# Fitting a nanobody to the Doc toxin

The target is the bacterial toxin Doc (death on curing protein): MVRGIYFIEMPYSDFKQFKGRPVLVFRVIDKNDVLVLPLTTNLHREGIVISNNDIETGSLKKESVVIVPKITAIDSVLISDRNHIATLKNKAFDKVLKEICQKFEC

The starting binder is a 118-residue nanobody: QGQLVESGGGLVQPGGSLRLSCADAGDISSYFLMAWYRQAPGKERELVARIFSADNIYYADFVKGRFTISRDNAKSTLYLQMNSLKPEDTAMYYCARAEEGDDYEFYWGQGTRVTVSA

Predicted starting complex, target first:
């Protein structure tokens, strides 16, 4: 779960607008909630660039940016192996954690 | 820019089979995901099956082994093989795809109607 990248569909779904997004799970909260960061292939976005060299299991089709500091809490029931895309290597994950701390001065 | 065109819907008796097709002019192997959704009258659109890669296929719980999603990259076509059809499978069936990007927006076909009636 932590260090995992999952494809999350938005809580709303209708015919006019339906979106999903890969997210990195970086922390489990005591309740059924997890904290996530979104991914994008827009390499101009602020954040940590990751590639398949940074992937332990699974894969991404393109280089992506973990968008720090766009932290969101979501229900952990939305996280499962069936929507798992990839898991970051520890070294890459530590870079993401350091960037989070830099943005929040910790 | 690809356009998704579904076909293969129709009227079938309970226990029957249908094979839905979703053709796209583009290279479907390049898409981040492809999926089948369905929408019955007065209900919300719901996921039926999703494919990220050959190793990552999801089926909704109501499928219970009756449907199989697959794709043929050479023909640029996504399939849904539906067996043991039930009246509750009656719906408009939609093909969908998403590309990687800044926003992973879904693109939809027009749908194909499936009616299962005694």
């Amino acid at each position: 779960m932590v260090r995992g990248i999952y494809f999350i569909e938005m809580p709303y779904s209708d015919f006019k607008q339906f979106k999903g997004r890969p997210v990195l799970v970086f922390r489990v909260i005591d309740k059924n909630d997890v904290l996530v960061l979104p991914l994008t292939t827009n390499l101009h976005r602020e954040g940590i660039v990751i590639s398949n060299n940074d992937i332990e299991t699974g894969s991404l089709k393109k280089e992506s940016v973990v968008i720090v500091p766009k932290i969101t809490a979501i229900d952990s029931v939305l996280i499962s192996d069936r929507n798992h895309i990839a898991t970051l290597k520890n070294k890459a994950f530590d870079k993401v954690l350091k960037e989070i701390c830099q943005k929040f001065e910790c | 820019q690809g356009q998704l065109v579904e076909s293969g819907g129709g009227l079938v008796q309970p226990g029957g089979s249908l094979r839905l097709s979703c053709a796209d002019a583009g290279d479907i192997s390049s898409y981040f995901l492809m999926a089948w959704y369905r929408q019955a009258p007065g209900k919300e659109r719901e996921l039926v099956a999703r494919i990220f890669s050959a190793d990552n296929i999801y089926y909704a719980d109501f499928v219970k082994g009756r449907f199989t999603i697959s794709r043929d990259n050479a023909k640029s076509t996504l399939y849904l093989q539906m067996n043991s059809l039930k009246p509750e499978d009656t719906a408009m069936y939609y093909c969908a795809r998403a590309e990687e990007g800044d926003d992973y927006e879904f693109y939809w076909g027009q749908g194909t109607r499936v009616t299962v009636s005694a």

The site on Doc combines strands carrying Phe7, Glu9, Phe18 to Pro22, Thr40 and Ile85 with loops around Thr41, Lys61 and Asp81 to His84. Numbering runs sequentially along each chain, with no antibody scheme.

However plausible they look, all structures and binding effects here are computed, not measured. Each round makes swaps in the current lead, the best binder so far. The starting design has no reliably modelled position on Doc.

## The CDR loops

Could p.Asp103Glu weaken the interaction with Doc? Unlikely; predicted binding stays similar, and the swap is not kept. This CDR3 acid gains a carbon and keeps its charge, but neither version docks convincingly.

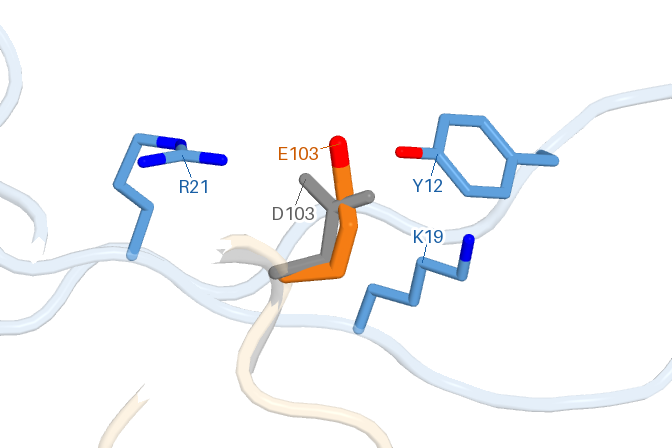
The p.Asp103Glu swap, with the old side chain gray, the new one orange, and Doc's Tyr12, Lys19 and Arg21 blue. Each close-up shows one of several predicted models, with close polar atoms joined by dashes; the text goes by what most predictions agree on, which may be fewer bonds.

Is the p.Tyr31Ala variant a weaker or stronger partner? Apparently neither, by prediction, so the current lead stays. The alanine just grazes Doc's Lys61, and removing the CDR1 ring brings no evident cost or benefit.

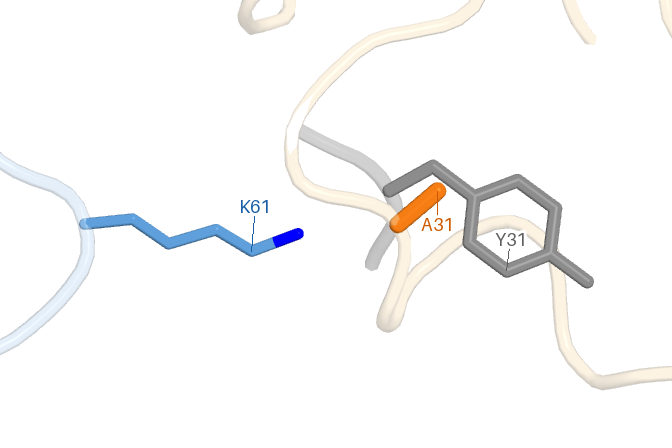
The p.Tyr31Ala swap with Doc's Lys61.

Is binding lower or higher after p.Phe32Leu + p.Glu100Asp? Lower, as computed. A CDR1 ring becomes a branched hydrophobe and a CDR3 acid shortens, but there are no dependable contacts to explain the drop.

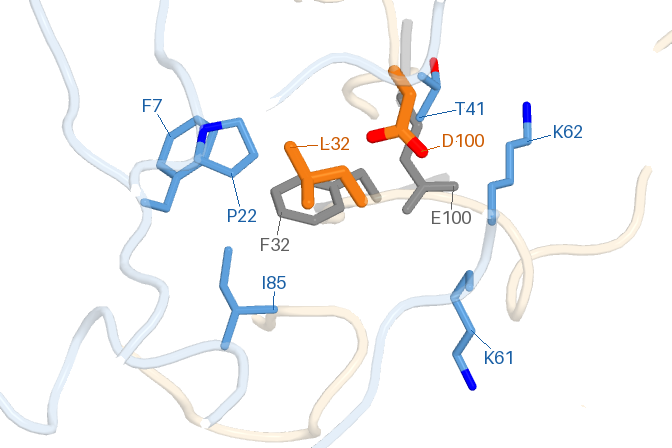
The p.Phe32Leu + p.Glu100Asp swaps with Doc's Phe7, Thr41, Lys61 and Ile85.

Would I regret ordering p.Tyr104Val? Probably; predicted binding gets worse. Valine offers less surface than tyrosine and no hydroxyl, though with the binder's placement unresolved, that explanation is a guess.

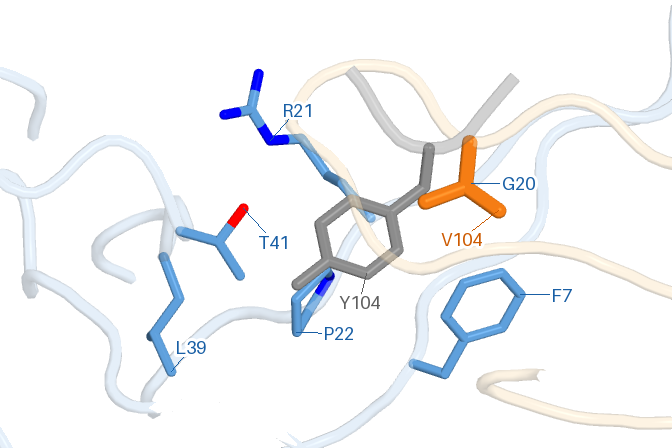
The p.Tyr104Val swap with Doc's Phe7, Gly20, Arg21 and Pro22.

Would you expect p.Glu100Ser + p.Asp102Asn to destabilise the complex? Yes, the modelled complex is less stable. CDR3 loses two negative charges, but the docking remains uncertain and neither swap can be singled out.

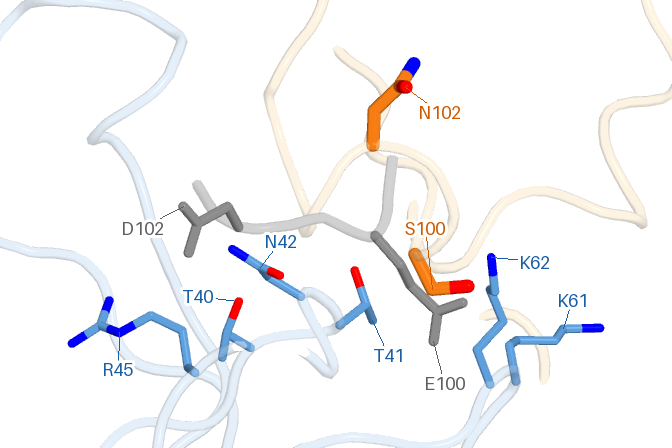
The p.Glu100Ser + p.Asp102Asn swaps with Doc's Thr41, Arg45, Lys61 and Lys62.

Would p.Phe32Val + p.Phe52Gln + p.Gly101Gln count as affinity maturation? No, it erodes predicted affinity. Two aromatic rings and a flexible glycine go at once, with no trustworthy structure to show which matters.

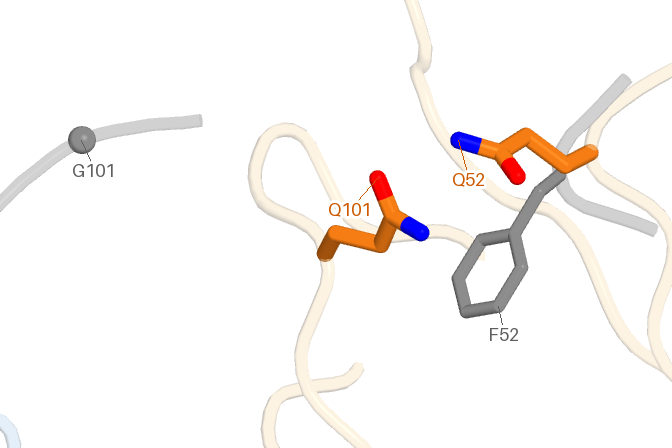
The p.Phe52Gln + p.Gly101Gln swaps, with the old binder laid onto the new pose and no Doc residue close enough to draw.

Could p.Ala98Val + p.Glu99Asp + p.Glu105Arg weaken the interaction? Unlikely; it is predicted to strengthen it, and this variant becomes the current lead. The binder now has a credible placement, with Val98 brushing Doc's Phe7 and Arg105 lightly meeting Doc's Gln17 and Phe18. Asp99 makes no consistent contact. Extra hydrophobic surface or reduced negative charge may help, but the credit belongs to the set.

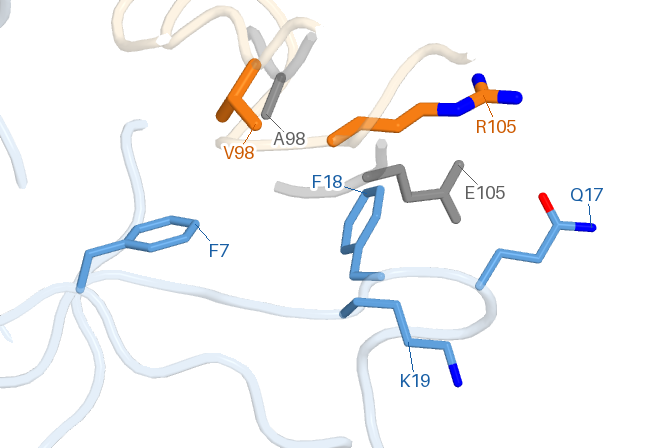
The p.Ala98Val + p.Glu105Arg swaps with Doc's Phe7, Gln17, Phe18 and Lys19.

Is the p.Met34Leu variant a weaker or stronger partner? Neither, the prediction suggests, so it is set aside. Both side chains lack lasting contact with Doc. Elsewhere, the binder's Ser30 gains a backbone hydrogen bond to Doc's Lys61 and the binder's Phe52 settles against Doc's Asn83, without evident payoff.

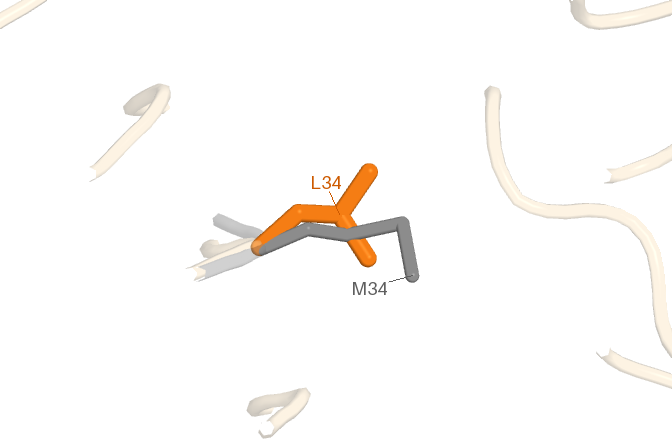
The p.Met34Leu swap, with no Doc residue close enough to draw.

## Around Doc's Thr41 and Lys61

Is binding lower or higher after p.Glu100Lys + p.Asp103Glu? Far lower, by prediction. In the current lead, Glu100 hydrogen-bonds to Doc's Thr41 and Lys61 and rests against Doc's Lys61 and Lys62. The binder's Asp103 forms a salt bridge with Doc's Arg21 and hydrogen bonds with Doc's Thr40 and Thr41. The variant no longer docks reliably. A lysine placed beside two target lysines plausibly repels them, though the longer acid at 103 may also fit poorly.

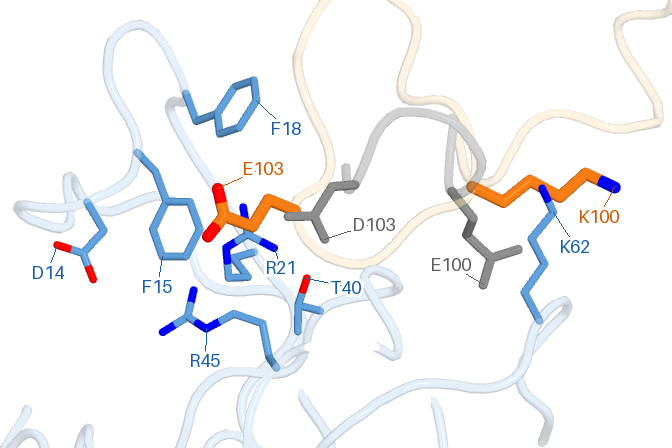
The p.Glu100Lys + p.Asp103Glu variant laid onto the earlier pose, with Doc's Arg21, Thr40, Arg45 and Lys62.

Would I regret ordering p.Glu100Asp alone? Not really; computed binding is about unchanged, and the current lead stays. The shorter acid keeps its backbone hydrogen bond to Doc's Thr41 and still leans on Doc's Lys62. It loses touch with Doc's Lys61, which this design seems to tolerate.

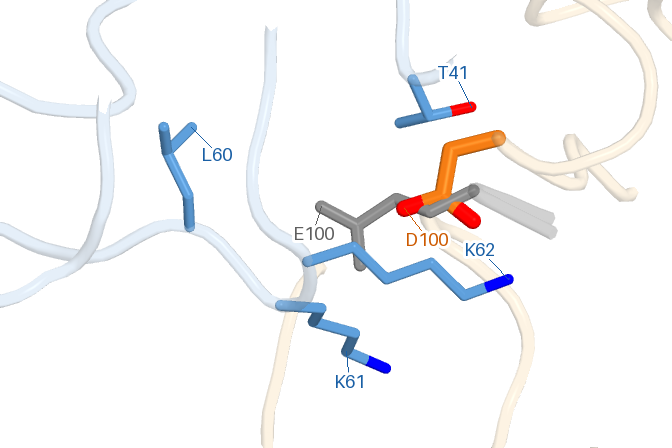
The p.Glu100Asp swap with Doc's Thr41, Leu60, Lys61 and Lys62.

## The Phe7 patch and its polar surroundings

Would you expect p.Phe32Leu + p.Leu33Tyr + p.Glu100Asp to destabilise the complex? Yes, and the predicted loss is large. Beforehand, the binder's Phe32 and Leu33 both lie against Doc's Phe7, with Phe32 also reaching Doc's Ile85. Afterwards, no convincing arrangement emerges. Reshaping this hydrophobic contact while shortening the CDR3 acid may disturb too much at once.

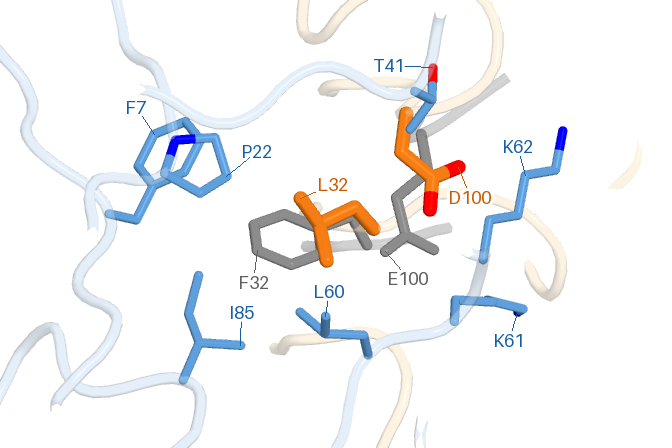
The p.Phe32Leu + p.Glu100Asp swaps from this round, with Doc's Phe7, Thr41, Lys61 and Ile85.

Would p.Ser30Asp + p.Arg105Ile count as affinity maturation? No, predicted affinity falls. Position 30 goes from grazing Doc's Lys61 to making a backbone hydrogen bond with it. Position 105 trades faint contact with Doc's Gln17 and Phe18 for packing against Doc's Lys19. These apparently firmer contacts do not explain the decline.

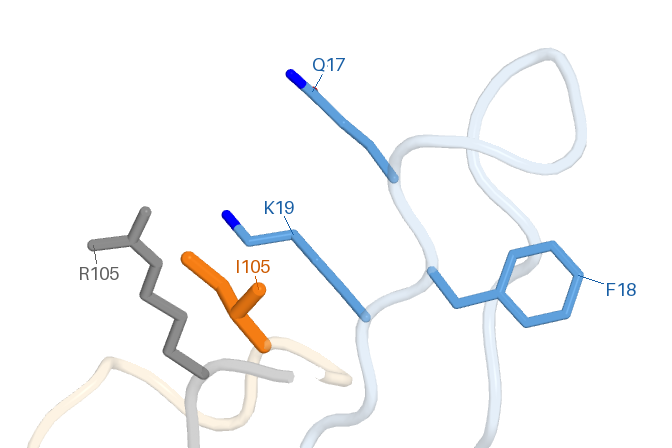
The p.Arg105Ile swap with Doc's Gln17, Phe18 and Lys19.

Could p.Phe32Leu alone weaken the interaction? Unlikely; modelled binding strengthens, and the swap joins the current lead. Leucine covers Doc's Phe7 and Ile85, as phenylalanine did. The new contacts are in CDR2, where Arg50 hydrogen-bonds to Doc's Asn83, Phe52 packs against that same residue, and Asn56 bonds to the backbone of Doc's Arg82. The smaller hydrophobe may let CDR2 seat better in this design.

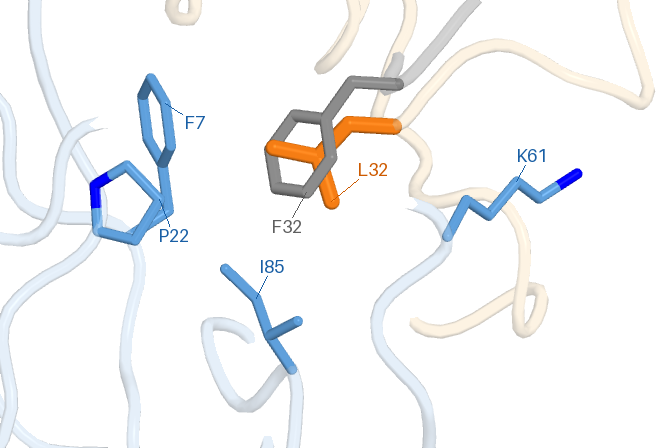
The p.Phe32Leu swap with Doc's Phe7, Pro22, Lys61 and Ile85.

With Leu32 in the binder, is the p.Glu100Asp variant a weaker or stronger partner? Weaker, it appears from the prediction. Glutamate reaches the backbones of Doc's Lys61 and Lys62, whereas aspartate keeps Lys61 and Thr41 but loses Lys62. The binder's Arg50 also loses its bond to Doc's Asn83. Since this swap is neutral in an earlier round, the value of the extra reach seems to depend on the surrounding fit.

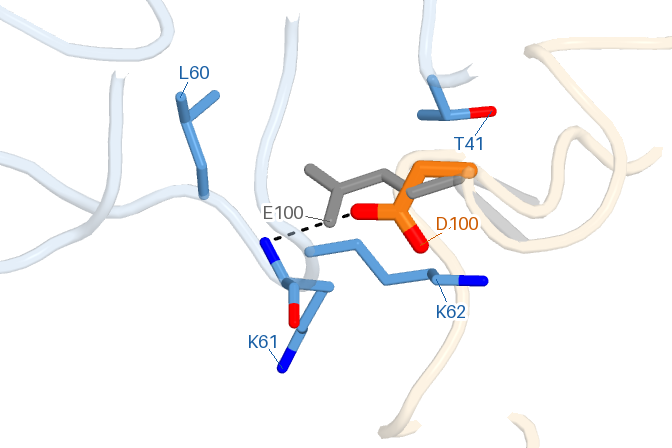
The p.Glu100Asp swap with Doc's Thr41, Leu60, Lys61 and Lys62.

## Across Doc's strands

Is binding lower or higher after p.Gly101Asp + p.Asp103Val + p.Arg105Glu? Much lower, as computed. Valine cannot reproduce Asp103's salt bridge to Doc's Arg21, loses the bonds to Doc's Thr40 and Thr41, and merely skims Doc's Gly20. Position 101 moves its light touch from Doc's Lys62 to Thr41, while Glu105 grazes Doc's Lys19 where arginine had no stable partner. The binder shifts, gaining some contacts but losing CDR2's hydrogen bonds to Doc's Arg82 and Asn83. Losing Asp103 is a plausible cause, though it is not isolated.

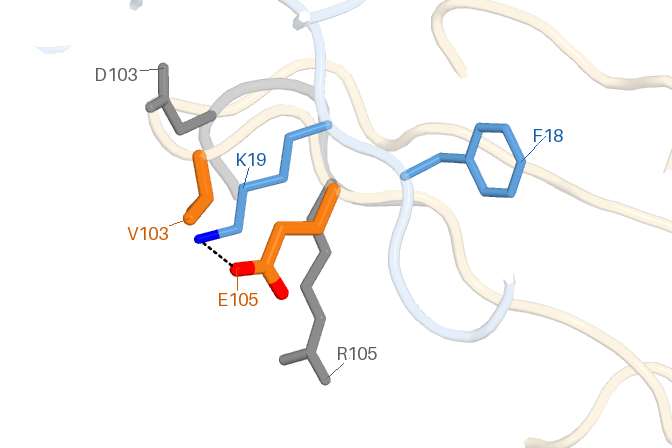
The p.Asp103Val + p.Arg105Glu swaps, with the old binder laid onto the new pose beside Doc's Phe18 and Lys19.

Would I regret ordering p.Leu33Tyr + p.Gly101Ala? No, predicted binding improves, and both swaps are kept. Tyrosine takes over leucine's contact with Doc's Phe7, while Ala101 gives up glycine's faint touch on Doc's Lys62.

The binder repositions. Its Leu47 meets Doc's Arg82, its Arg50 leaves Doc's Glu9 and Asn83 for the backbone of Asp81 and Arg82, and its Leu32 leaves Doc's Ile85. Aromatic packing or a stiffer CDR3 could contribute. Tyr33 also appears in the poorly faring variant with Asp100 and Gly101, so context probably matters.

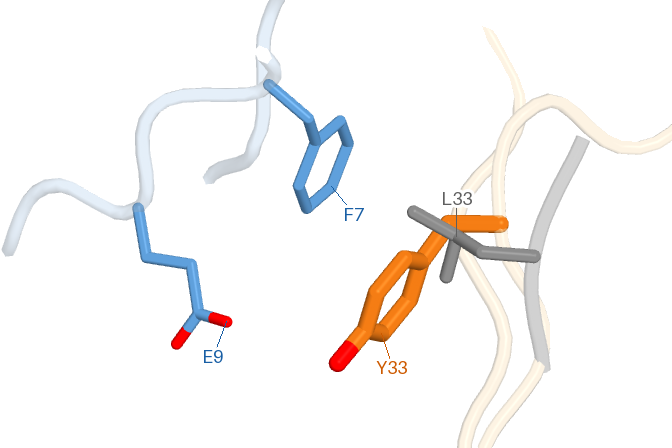
The p.Leu33Tyr swap with Doc's Phe7 and Glu9.

## The whole interface

The best design overall carries p.Phe32Leu + p.Leu33Tyr + p.Ala98Val + p.Glu99Asp + p.Gly101Ala + p.Glu105Arg. It is predicted to bind far better than the start, with moderate confidence in the modelled interface.

Its sequence is: QGQLVESGGGLVQPGGSLRLSCADAGDISSYLYMAWYRQAPGKERELVARIFSADNIYYADFVKGRFTISRDNAKSTLYLQMNSLKPEDTAMYYCARVDEADDYRFYWGQGTRVTVSA

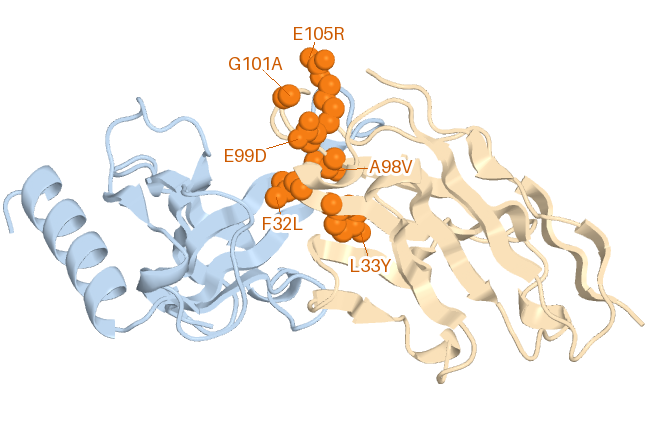
The final complex, with Doc pale blue, the binder pale orange, and side chains that differ from the start as orange spheres.

The predictions favor hydrophobic cover for Doc's Phe7, supplied by the binder's Tyr33, Phe52, Val98 and Phe106, with leucine preferred at 32 in this background. In CDR3, Tyr104 and Phe106 pair backbone to backbone with Doc's Gly20 and Phe18, and Arg105 lies against Doc's Tyr12 and Lys19. In CDR2, polar Arg50 and Asn56 hold the backbone of Doc's Asp81 to His84 loop.

They also favor two CDR3 acids: glutamate at 100, which ends up hydrogen-bonded to Doc's Thr40 and Thr41, and aspartate at 103, which ends up paired with Doc's Lys19. They argue against trimming Tyr104 to valine, shortening Glu100 alongside Leu32, and combinations that put a positive charge at 100 or a hydrophobe at 103.